The binder covered a largely hydrophobic stripe along the N-terminal helix of its target, together with a patch on a second helix where leucine lay beside arginine and histidine. The target was the Transposase C of IS166 homeodomain protein from Planctomycetia. Nothing was measured experimentally: all structures and binding effects were computed predictions.

Target sequence: MNEGAASEIAELERELNRLQRSIRLAIEAQLRKFAGRSFGSLAENQQVATSIHALLDRHGLRVRCSECGHPAILRVSPRGGLAKGAFVFDHTIEGRRTFHGGRATMPELRLVSKPARKNSSRKAVG

Starting binder sequence: QSYREFLLEDLDFIEEGEAIIKELARRRPSPEMQLAVSLYETAKDDYAVLIEIFGDDMTPELRRLLAQLRSLFVRLVAFMEEGDEEEEEEDEDQ

Computed backbone of the complex, before any changes:
Amino acid sequence: MNEGAASEIAELERELNRLQRSIRLAIEAQLRKFAGRSFGSLAENQQVATSIHALLDRHGLRVRCSECGHPAILRVSPRGGLAKGAFVFDHTIEGRRTFHGGRATMPELRLVSKPARKNSSRKAVG
Amino acid sequence: QSYREFLLEDLDFIEEGEAIIKELARRRPSPEMQLAVSLYETAKDDYAVLIEIFGDDMTPELRRLLAQLRSLFVRLVAFMEEGDEEEEEEDEDQ
């Protein structure tokens, strides 16, 4: 790789990183517009929730559970008798997996940083 | 043609570029080539998921950012296909 090429790829990296930060902010604004929506089927709702989590996780984010405030993963549960599933907040609280929510449509999403602040102070097992 | 359909066509080109970049990186491995592949894959996954989730409901701001990201994909492929120092003709890079 030539010296000019190495400089050019480094500049492209910086530009892409800036764009991804800007896209993250736009995603946060856009997600608020989707509150109250469903996407056609259980499988589509699950795919959307999975895609949202993957996107947020890549940007260092989680959703904030509206019931308890803990960082959570948005999922769609087939339980509860809803034909298209229920949107839930999936989190672990004091070592126990806990689910909140359960609406048929996407909840209003607030975003929080992943809990990296407690990287050395997390429980020893986990 | 809807905006979603326009972006899906661009995603096809983006996926073709991914195959090219991976082949070039395999033939000429280097830290720069590995970085280029990593940047491309990361950005492609975001691009595809944003189209799937938001489609034609994207804000103008998000649409503009995705257009800028699309331009970076094209430049990244061109960079890797040439494999050399760029010409001093910046008009070709605009």
């Amino acid at each position: 790789m030539n010296e000019g090429a190495a400089s050019e790829i480094a500049e492209l990296e910086r530009e892409l990183n800036r764009l991804q930060r800007s896209i993250r902010l736009a995603i946060e604004a856009q997600l608020r517009k989707f509150a109250g929506r469903s996407f056609g089927s259980l499988a589509e709702n699950q795919q959307v929730a999975t895609s949202i989590h993957a996107l947020l996780d890549r940007h260092g984010l989680r959703v904030r559970c509206s019931e308890c405030g803990h960082p959570a993963i948005l999922r769609v549960s087939p339980r509860g008798g809803l034909a298209k599933g229920a949107f839930v907040f999936d989190h672990t609280i004091e070592g126990r997996r806990t689910f909140h929510g359960g609406r048929a449509t996407m909840p209003e999403l607030r975003l929080v940083s992943k809990p990296a602040r407690k990287n050395s102070s997390r429980k020893a097992v986990g | 043609q809807s905006y979603r359909e326009f972006l899906l066509e661009d995603l096809d080109f983006i996926e073709e570029g991914e195959a090219i970049i991976k082949e070039l990186a395999r033939r000429r491995p280097s830290p720069e080539m590995q970085l280029a592949v990593s940047l491309y894959e990361t950005a492609k996954d975001d691009y595809a998921v944003l189209i799937e989730i938001f489609g034609d409901d994207m804000t103008p701001e998000l649409r503009r950012l995705l257009a800028q990201l699309r331009s970076l994909f094209v430049r990244l492929v061109a960079f890797m296909e040439e494999g050399d120092e760029e010409e001093e003709e910046e008009d070709e890079d605009q």

The starting design used its second and third helices. At one end, binder Leu35, Leu39, Leu72 and Phe79 gathered around target Ile9, Leu12 and Leu16. At the other, binder Leu50, Ile53 and Phe54 covered the region of target Ile23, Ile27, Leu31, Ile52 and Leu55. Salt bridges linked binder Arg75 to target Glu15, and binder Asp45 and Asp46 to target Arg58. This design was the initial baseline, meaning the best design so far, from which each trial was made and against which it was compared.

Trial 1 was I53F, in the binder's second helix, where the isoleucine had rested on target Ser51 and Ile52. The variant came out ahead in the prediction and became the baseline. Phe53 lay against target Ile27, Leu55 and Leu56, so the larger ring probably helped by spanning hydrophobic side chains from both target helices. Nearby, binder Glu52 reached target His59, while some contacts disappeared, including a backbone hydrogen bond between binder Asp57 and target Gln30.

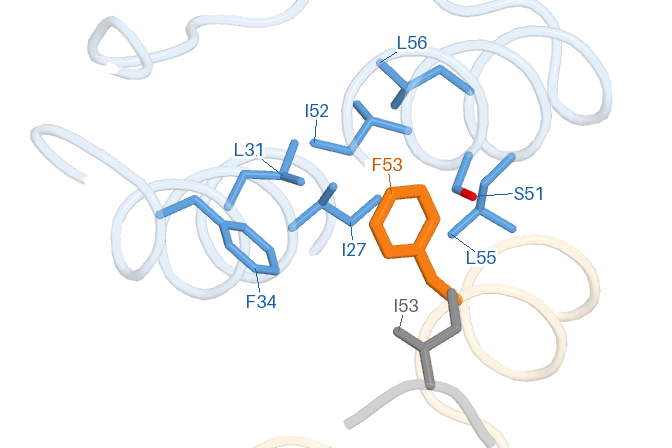
I53F is shown with the old side chain in gray, the new one in orange, and target residues including Ile27, Ile52, Leu55 and Leu56 in blue. In every panel, a dashed line is a polar contact in that particular model; the text follows the consensus of the predictions, so the two can differ.

Trial 2 combined D46G/V49L in the same helix. In the baseline, Asp46 lay against target Gln20 and Ile23, and Val49 against target Ile27 and His59. This design was expected to be a stronger binder, and both changes were carried forward. Gly46 only grazed Ile23, Leu49 kept the valine's partners, and binder Asp45 gained a hydrogen bond to target His59. Removing a carboxylate from beside a hydrophobic residue may have helped, as may the longer reach of leucine, but neither change was tested alone.

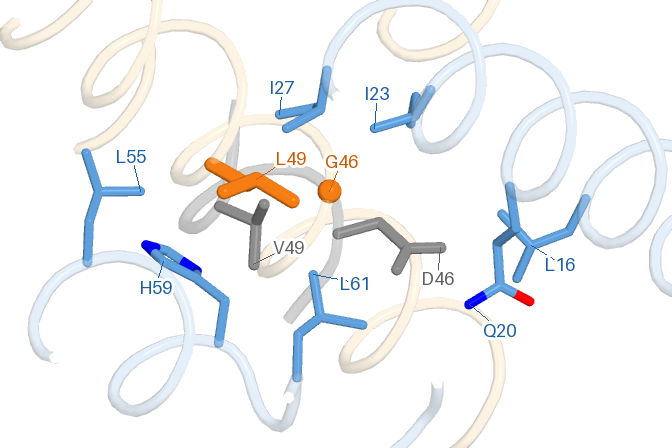
D46G/V49L is shown with target residues including Gln20, Ile23, Ile27 and His59.

Trial 3 made L65H in the binder's third helix, replacing a leucine that sat on target Ser22 and Ile23. It fell behind in the prediction and was dropped. His65 touched target Leu19 and Ser22 but not Ile23. A polar ring was probably a poorer cover than leucine for this part of the hydrophobic stripe.

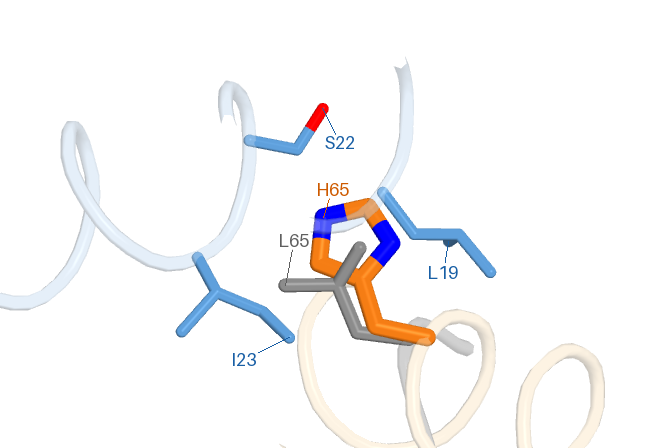
L65H is shown beside target Leu19, Ser22 and Ile23.

Trial 4 was T42F, at a second-helix threonine in contact with target Leu16 and Gln20. A weaker binder was expected, so the baseline stood. Despite its size, Phe42 only brushed those residues, suggesting that the ring could not settle where the small threonine had fitted.

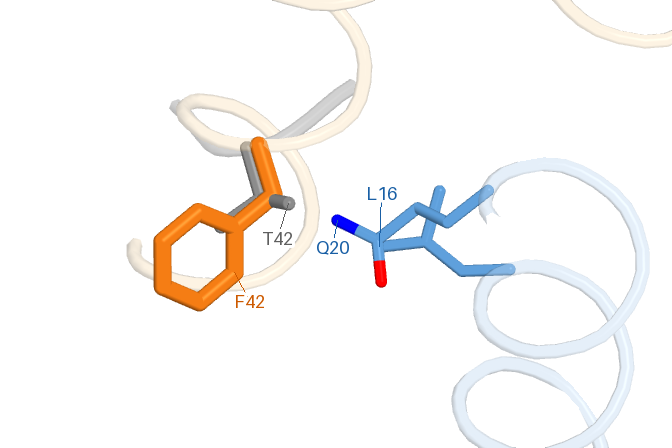
T42F is shown with target Leu16 and Gln20.

Trial 5 introduced D57N in the loop between the binder's second and third helices, where the aspartate no longer had a consistent target contact. The prediction was essentially unchanged, and Asp57 stayed. Asparagine found no partner either, so the charge here appeared to matter little.

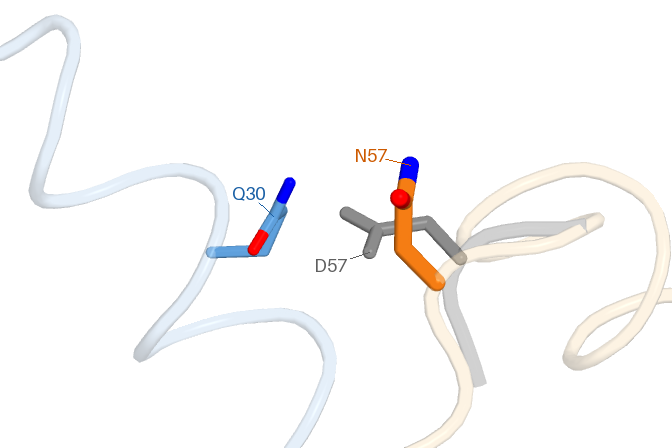
D57N is shown with target Gln30.

Trial 6 paired L39A/T42N in the second helix. Leu39 had covered target Ile9, Leu12, Glu13 and Leu16, and Thr42 had met target Leu16 and Gln20. The pair came out about level with the baseline and was not kept. Ala39 scarcely reached Leu16, Asn42 still leaned on it, and the salt bridge from binder Arg75 to target Glu15 was lost. The contacts did not explain why so much packing could be given up at no evident cost.

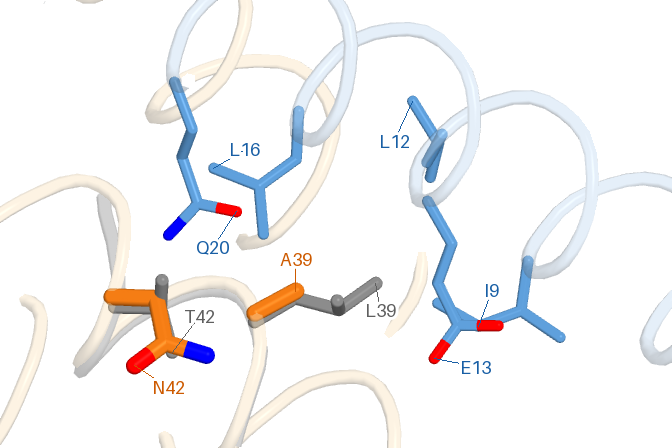
L39A/T42N is shown against target Ile9, Leu12, Glu13, Leu16 and Gln20.

Trial 7, D45Y, replaced the second-helix aspartate that touched and hydrogen-bonded to target His59. The prediction put it behind, and the aspartate was retained. Tyr45 still lay against His59, but its hydrogen bonds went to the backbone of target His59 and Gly60, and binder Phe53 shifted from target Gln30 to Leu56. A short acidic side chain may have suited the histidine and its basic surroundings better than a bulky neutral one.

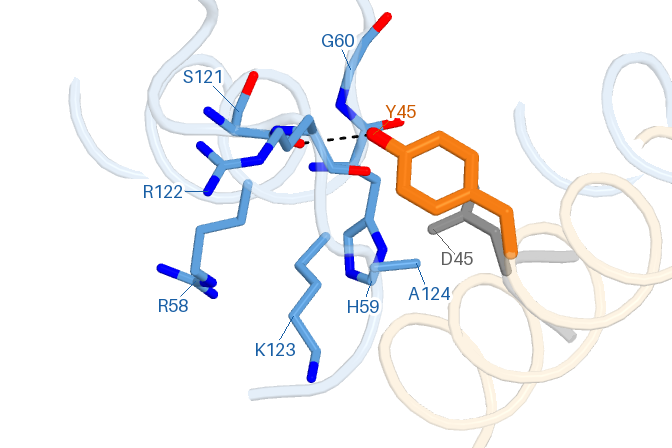
D45Y is shown with target Arg58, His59, Gly60 and the stretch from Ser121 to Ala124.

Trial 8 was E52Q/Q68E. Glu52, in the second helix, had formed a salt bridge with target Arg58 and a hydrogen bond with target His59, while Gln68, in the third, had rested on target Leu19. The result was expected to be a weaker binder and was set aside. Gln52 lost both polar interactions and lay on target Leu55, and binder Asp45 also let go of His59. Glu68 kept Leu19 and gained a salt bridge to target Arg18. The new charge pair apparently did not make up for the losses, although the two changes could not be separated here.

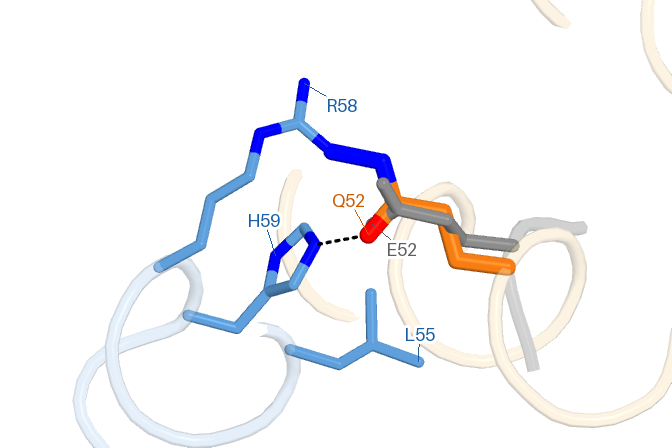
E52Q is shown with target Leu55, Arg58 and His59.

Trial 9 made F53L, where the ring had been touching target Ile27, Gln30, Leu31 and Leu55. This variant came out far behind in the prediction, and Phe53 stayed. Leucine reached only Ile27 and Leu55, and the hydrogen bond from binder Asp45 to target His59 disappeared. With both isoleucine and leucine faring worse than phenylalanine, the site seemed to need the size and flat face of a ring as well as hydrophobicity.

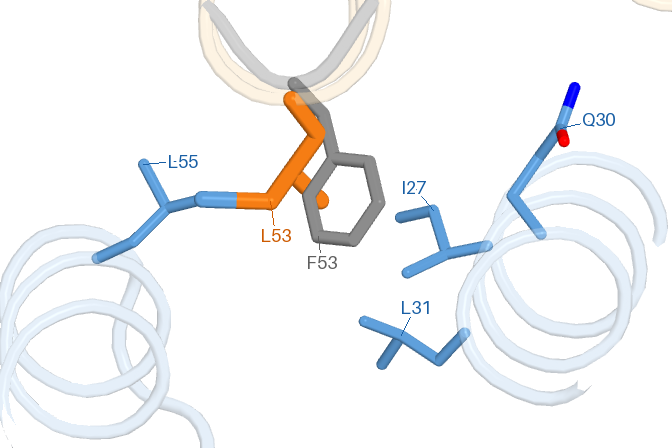
F53L is shown among target Ile27, Gln30, Leu31 and Leu55.

Trial 10 was L62V, early in the third helix, where the leucine made only a glancing contact with target Ala26. The variant was expected to be a stronger binder and became the baseline, which now carried D46G/V49L/I53F/L62V. Val62 had no consistent contact with the target, so the contacts offered no explanation for the gain.

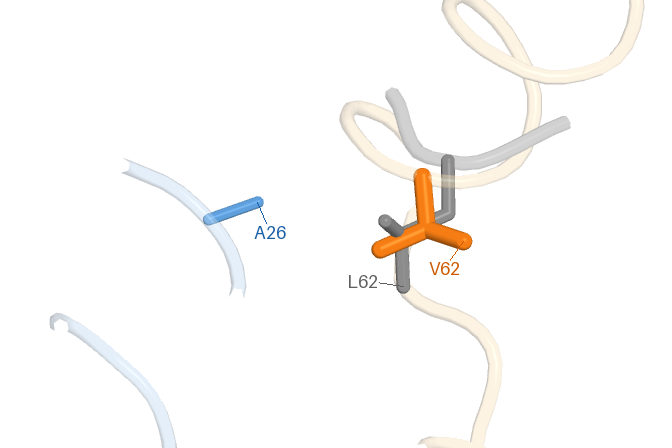
L62V is shown with target Ala26.

Trial 11 placed F6E in the binder's first helix, at a phenylalanine away from the interface. Predicted binding hardly moved, and the change was not adopted. Glu6 was also out of the target's reach, which probably explained why so large a chemical difference went unnoticed.

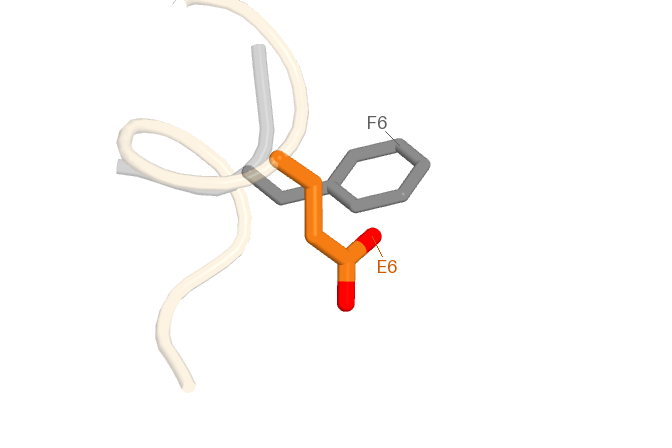
F6E is shown with no target residue near enough to draw.

Trial 12, L8V, shortened another first-helix residue that had no target partner. It came out neither ahead nor behind, leaving the baseline as it was. The valine likewise stayed clear of the target, and presumably left the binding helices undisturbed.

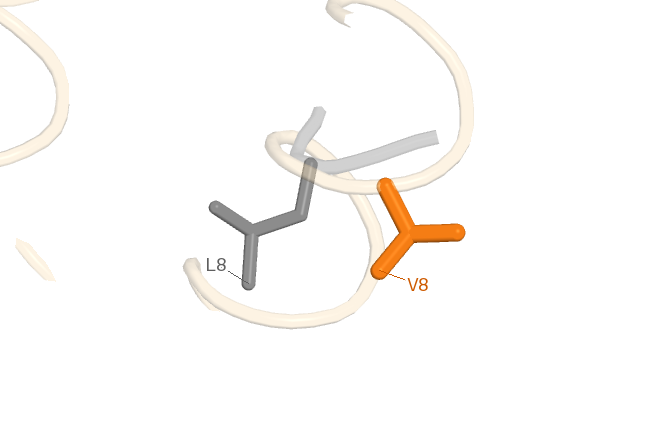
L8V is shown without target residues, as none lay close enough.

Trial 13 was E52L. The glutamate had lain on target Leu55 while pairing with Arg58 and hydrogen-bonding to His59. A much weaker binder was expected, and the change was discarded. Leu52 kept only the Leu55 contact, and binder Asp45 lost its hydrogen bond to His59 as well. Hydrophobic packing apparently could not replace the polar interactions at this edge of the site.

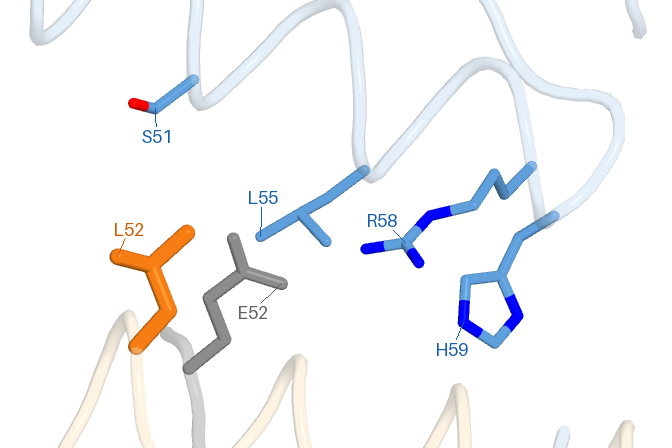
E52L is shown with target Ser51, Leu55, Arg58 and His59.

Trial 14 made A48L at a second-helix alanine that just reached target His59. The two designs were about even in the prediction, so alanine remained. Leucine touched His59 just as lightly, suggesting that its extra carbons pointed past the target.

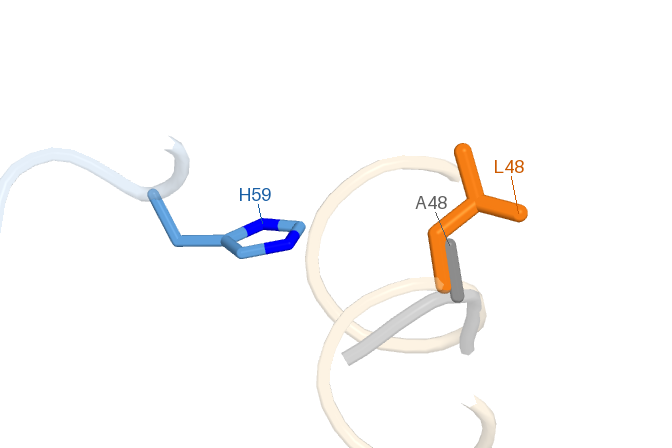
A48L is shown beside target His59.

Trial 15 was R75M in the third helix, where the arginine had rested on target Leu12 and formed a salt bridge with Glu15. The variant was expected to bind about as well as the baseline and was not carried forward. Methionine preserved the Leu12 contact without the charge pair. That salt bridge probably contributed little, as often happens when water competes for both partners.

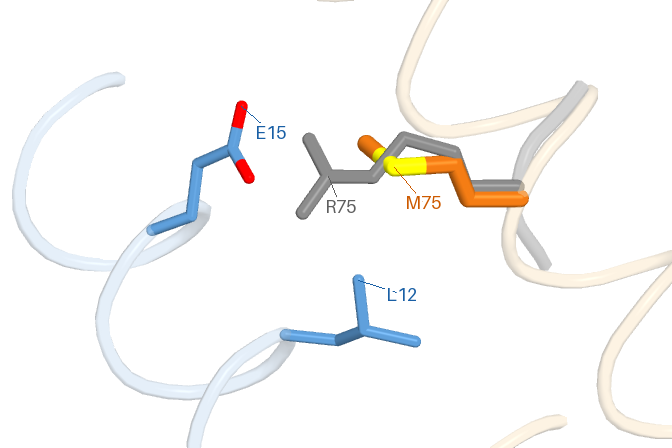
R75M is shown with target Leu12 and Glu15.

Trial 16 combined E52M/L76Q. Glu52 had engaged target Leu55, Arg58 and His59, while Leu76, in the third helix, had only skimmed target Ile9 and Leu12. The pair came out behind in the prediction and was dropped. Met52 retained Leu55 alone, Gln76 settled on Leu12, and binder Phe53 gained a backbone hydrogen bond with target Gln30. Loss of the carboxylate was the likeliest cause, given E52L, though the share of L76Q remained unknown.

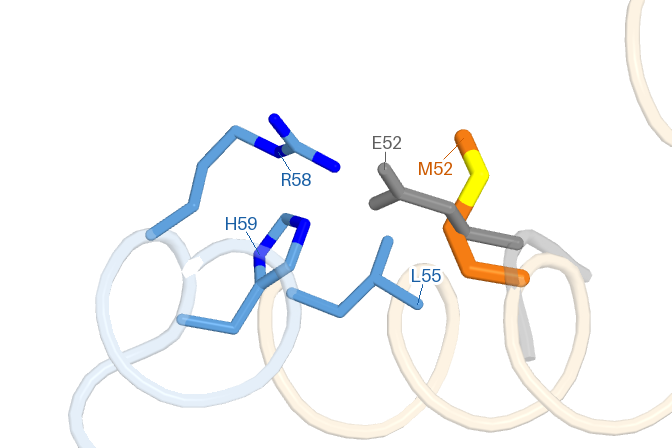
E52M is shown next to target Leu55, Arg58 and His59.

Trial 17, E52K, reversed the charge of the same glutamate facing target Leu55, Arg58 and His59. The prediction placed it far behind, and the baseline held. Lys52 still lay on Leu55, but it lost the salt bridge and hydrogen bond and brought a positive charge near Arg58. Every replacement tried here had touched Leu55, which pointed to the acidic tip as the part that mattered.

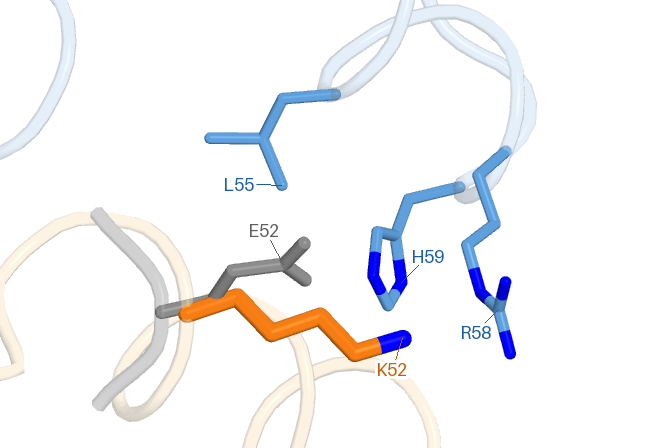
E52K is shown facing target Leu55, Arg58 and His59.

Trial 18 was L8V/R64S, in the first and third helices, where neither old residue had a lasting target contact. There was no appreciable difference in predicted binding, and neither change was kept. Val8 and Ser64 also stayed off the target, consistent with both positions lying outside the interface.

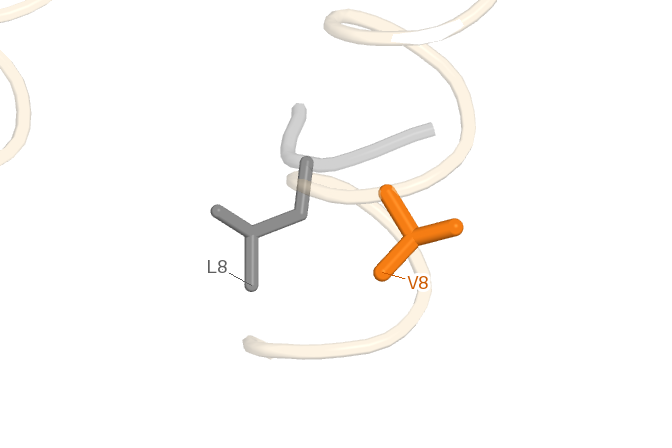
L8V is shown with the old binder superimposed on the new pose and no target residue close enough to draw.

Trial 19 paired L35D/L39Y in the second helix. Leu35 had touched target Ile9 and Glu13, and Leu39 had covered those along with target Leu12 and Leu16. The design came out level in the prediction, so the baseline was unchanged. Asp35 kept Ile9, while Tyr39 lay on Ile9, Glu13 and Leu16 and hydrogen-bonded to Glu13. Binder Phe79 picked up target Leu12, and binder Arg75 lost its salt bridge. Gains and losses may have cancelled, although the similar result with alanine at binder position 39 suggested that this end was simply tolerant.

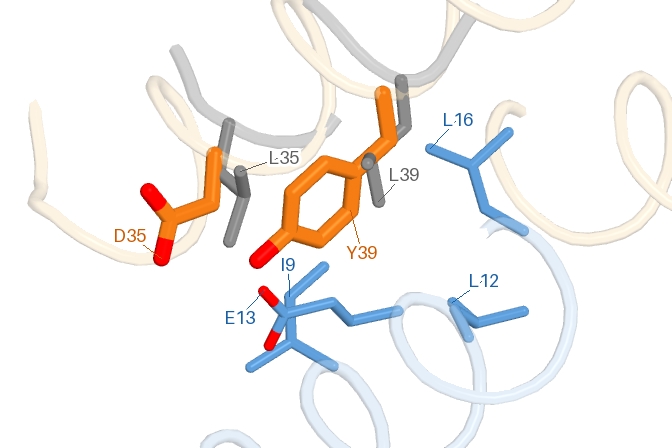
L35D/L39Y is shown against target Ile9, Leu12, Glu13 and Leu16.

The best design overall was the baseline set in trial 10, carrying D46G/V49L/I53F/L62V. It was expected to be a much stronger binder than the starting design, and its interface was modelled with confidence.

Final binder sequence: QSYREFLLEDLDFIEEGEAIIKELARRRPSPEMQLAVSLYETAKDGYALLIEFFGDDMTPEVRRLLAQLRSLFVRLVAFMEEGDEEEEEEDEDQ

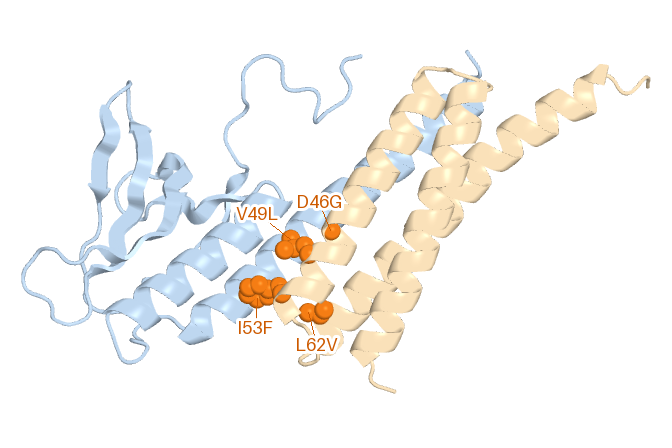
The final complex is shown with the target in pale blue, the binder in pale orange, and the side chains that differ from the start as orange spheres.

Taken together, the predictions favored hydrophobic cover along the target's N-terminal helix, with acidic residues facing target Arg58 and His59. The clearest preferences were at neighboring binder positions: phenylalanine at 53, spanning target Ile27, Leu31 and Leu55, and glutamate at 52, engaging Arg58 and His59. They also favored binder Asp45 beside target His59, Leu65 on target Ile23, and a compact residue at position 42 over target Leu16. Binder Gly46 and Leu49 were favored as a pair, and Val62 for reasons the contacts did not reveal. Binder Leu50, Phe54, Leu69, Leu72 and Phe79 completed the modelled hydrophobic face but were never varied.

Binder positions 35, 39, 48 and 75 tolerated the changes tried, as did 6, 8, 57 and 64 off the interface, without any predicted gain. What the predictions argued against was a neutral or positive residue at binder position 52, a smaller aliphatic side chain at 53, a bulky aromatic at 42 or 45, and a polar ring at 65.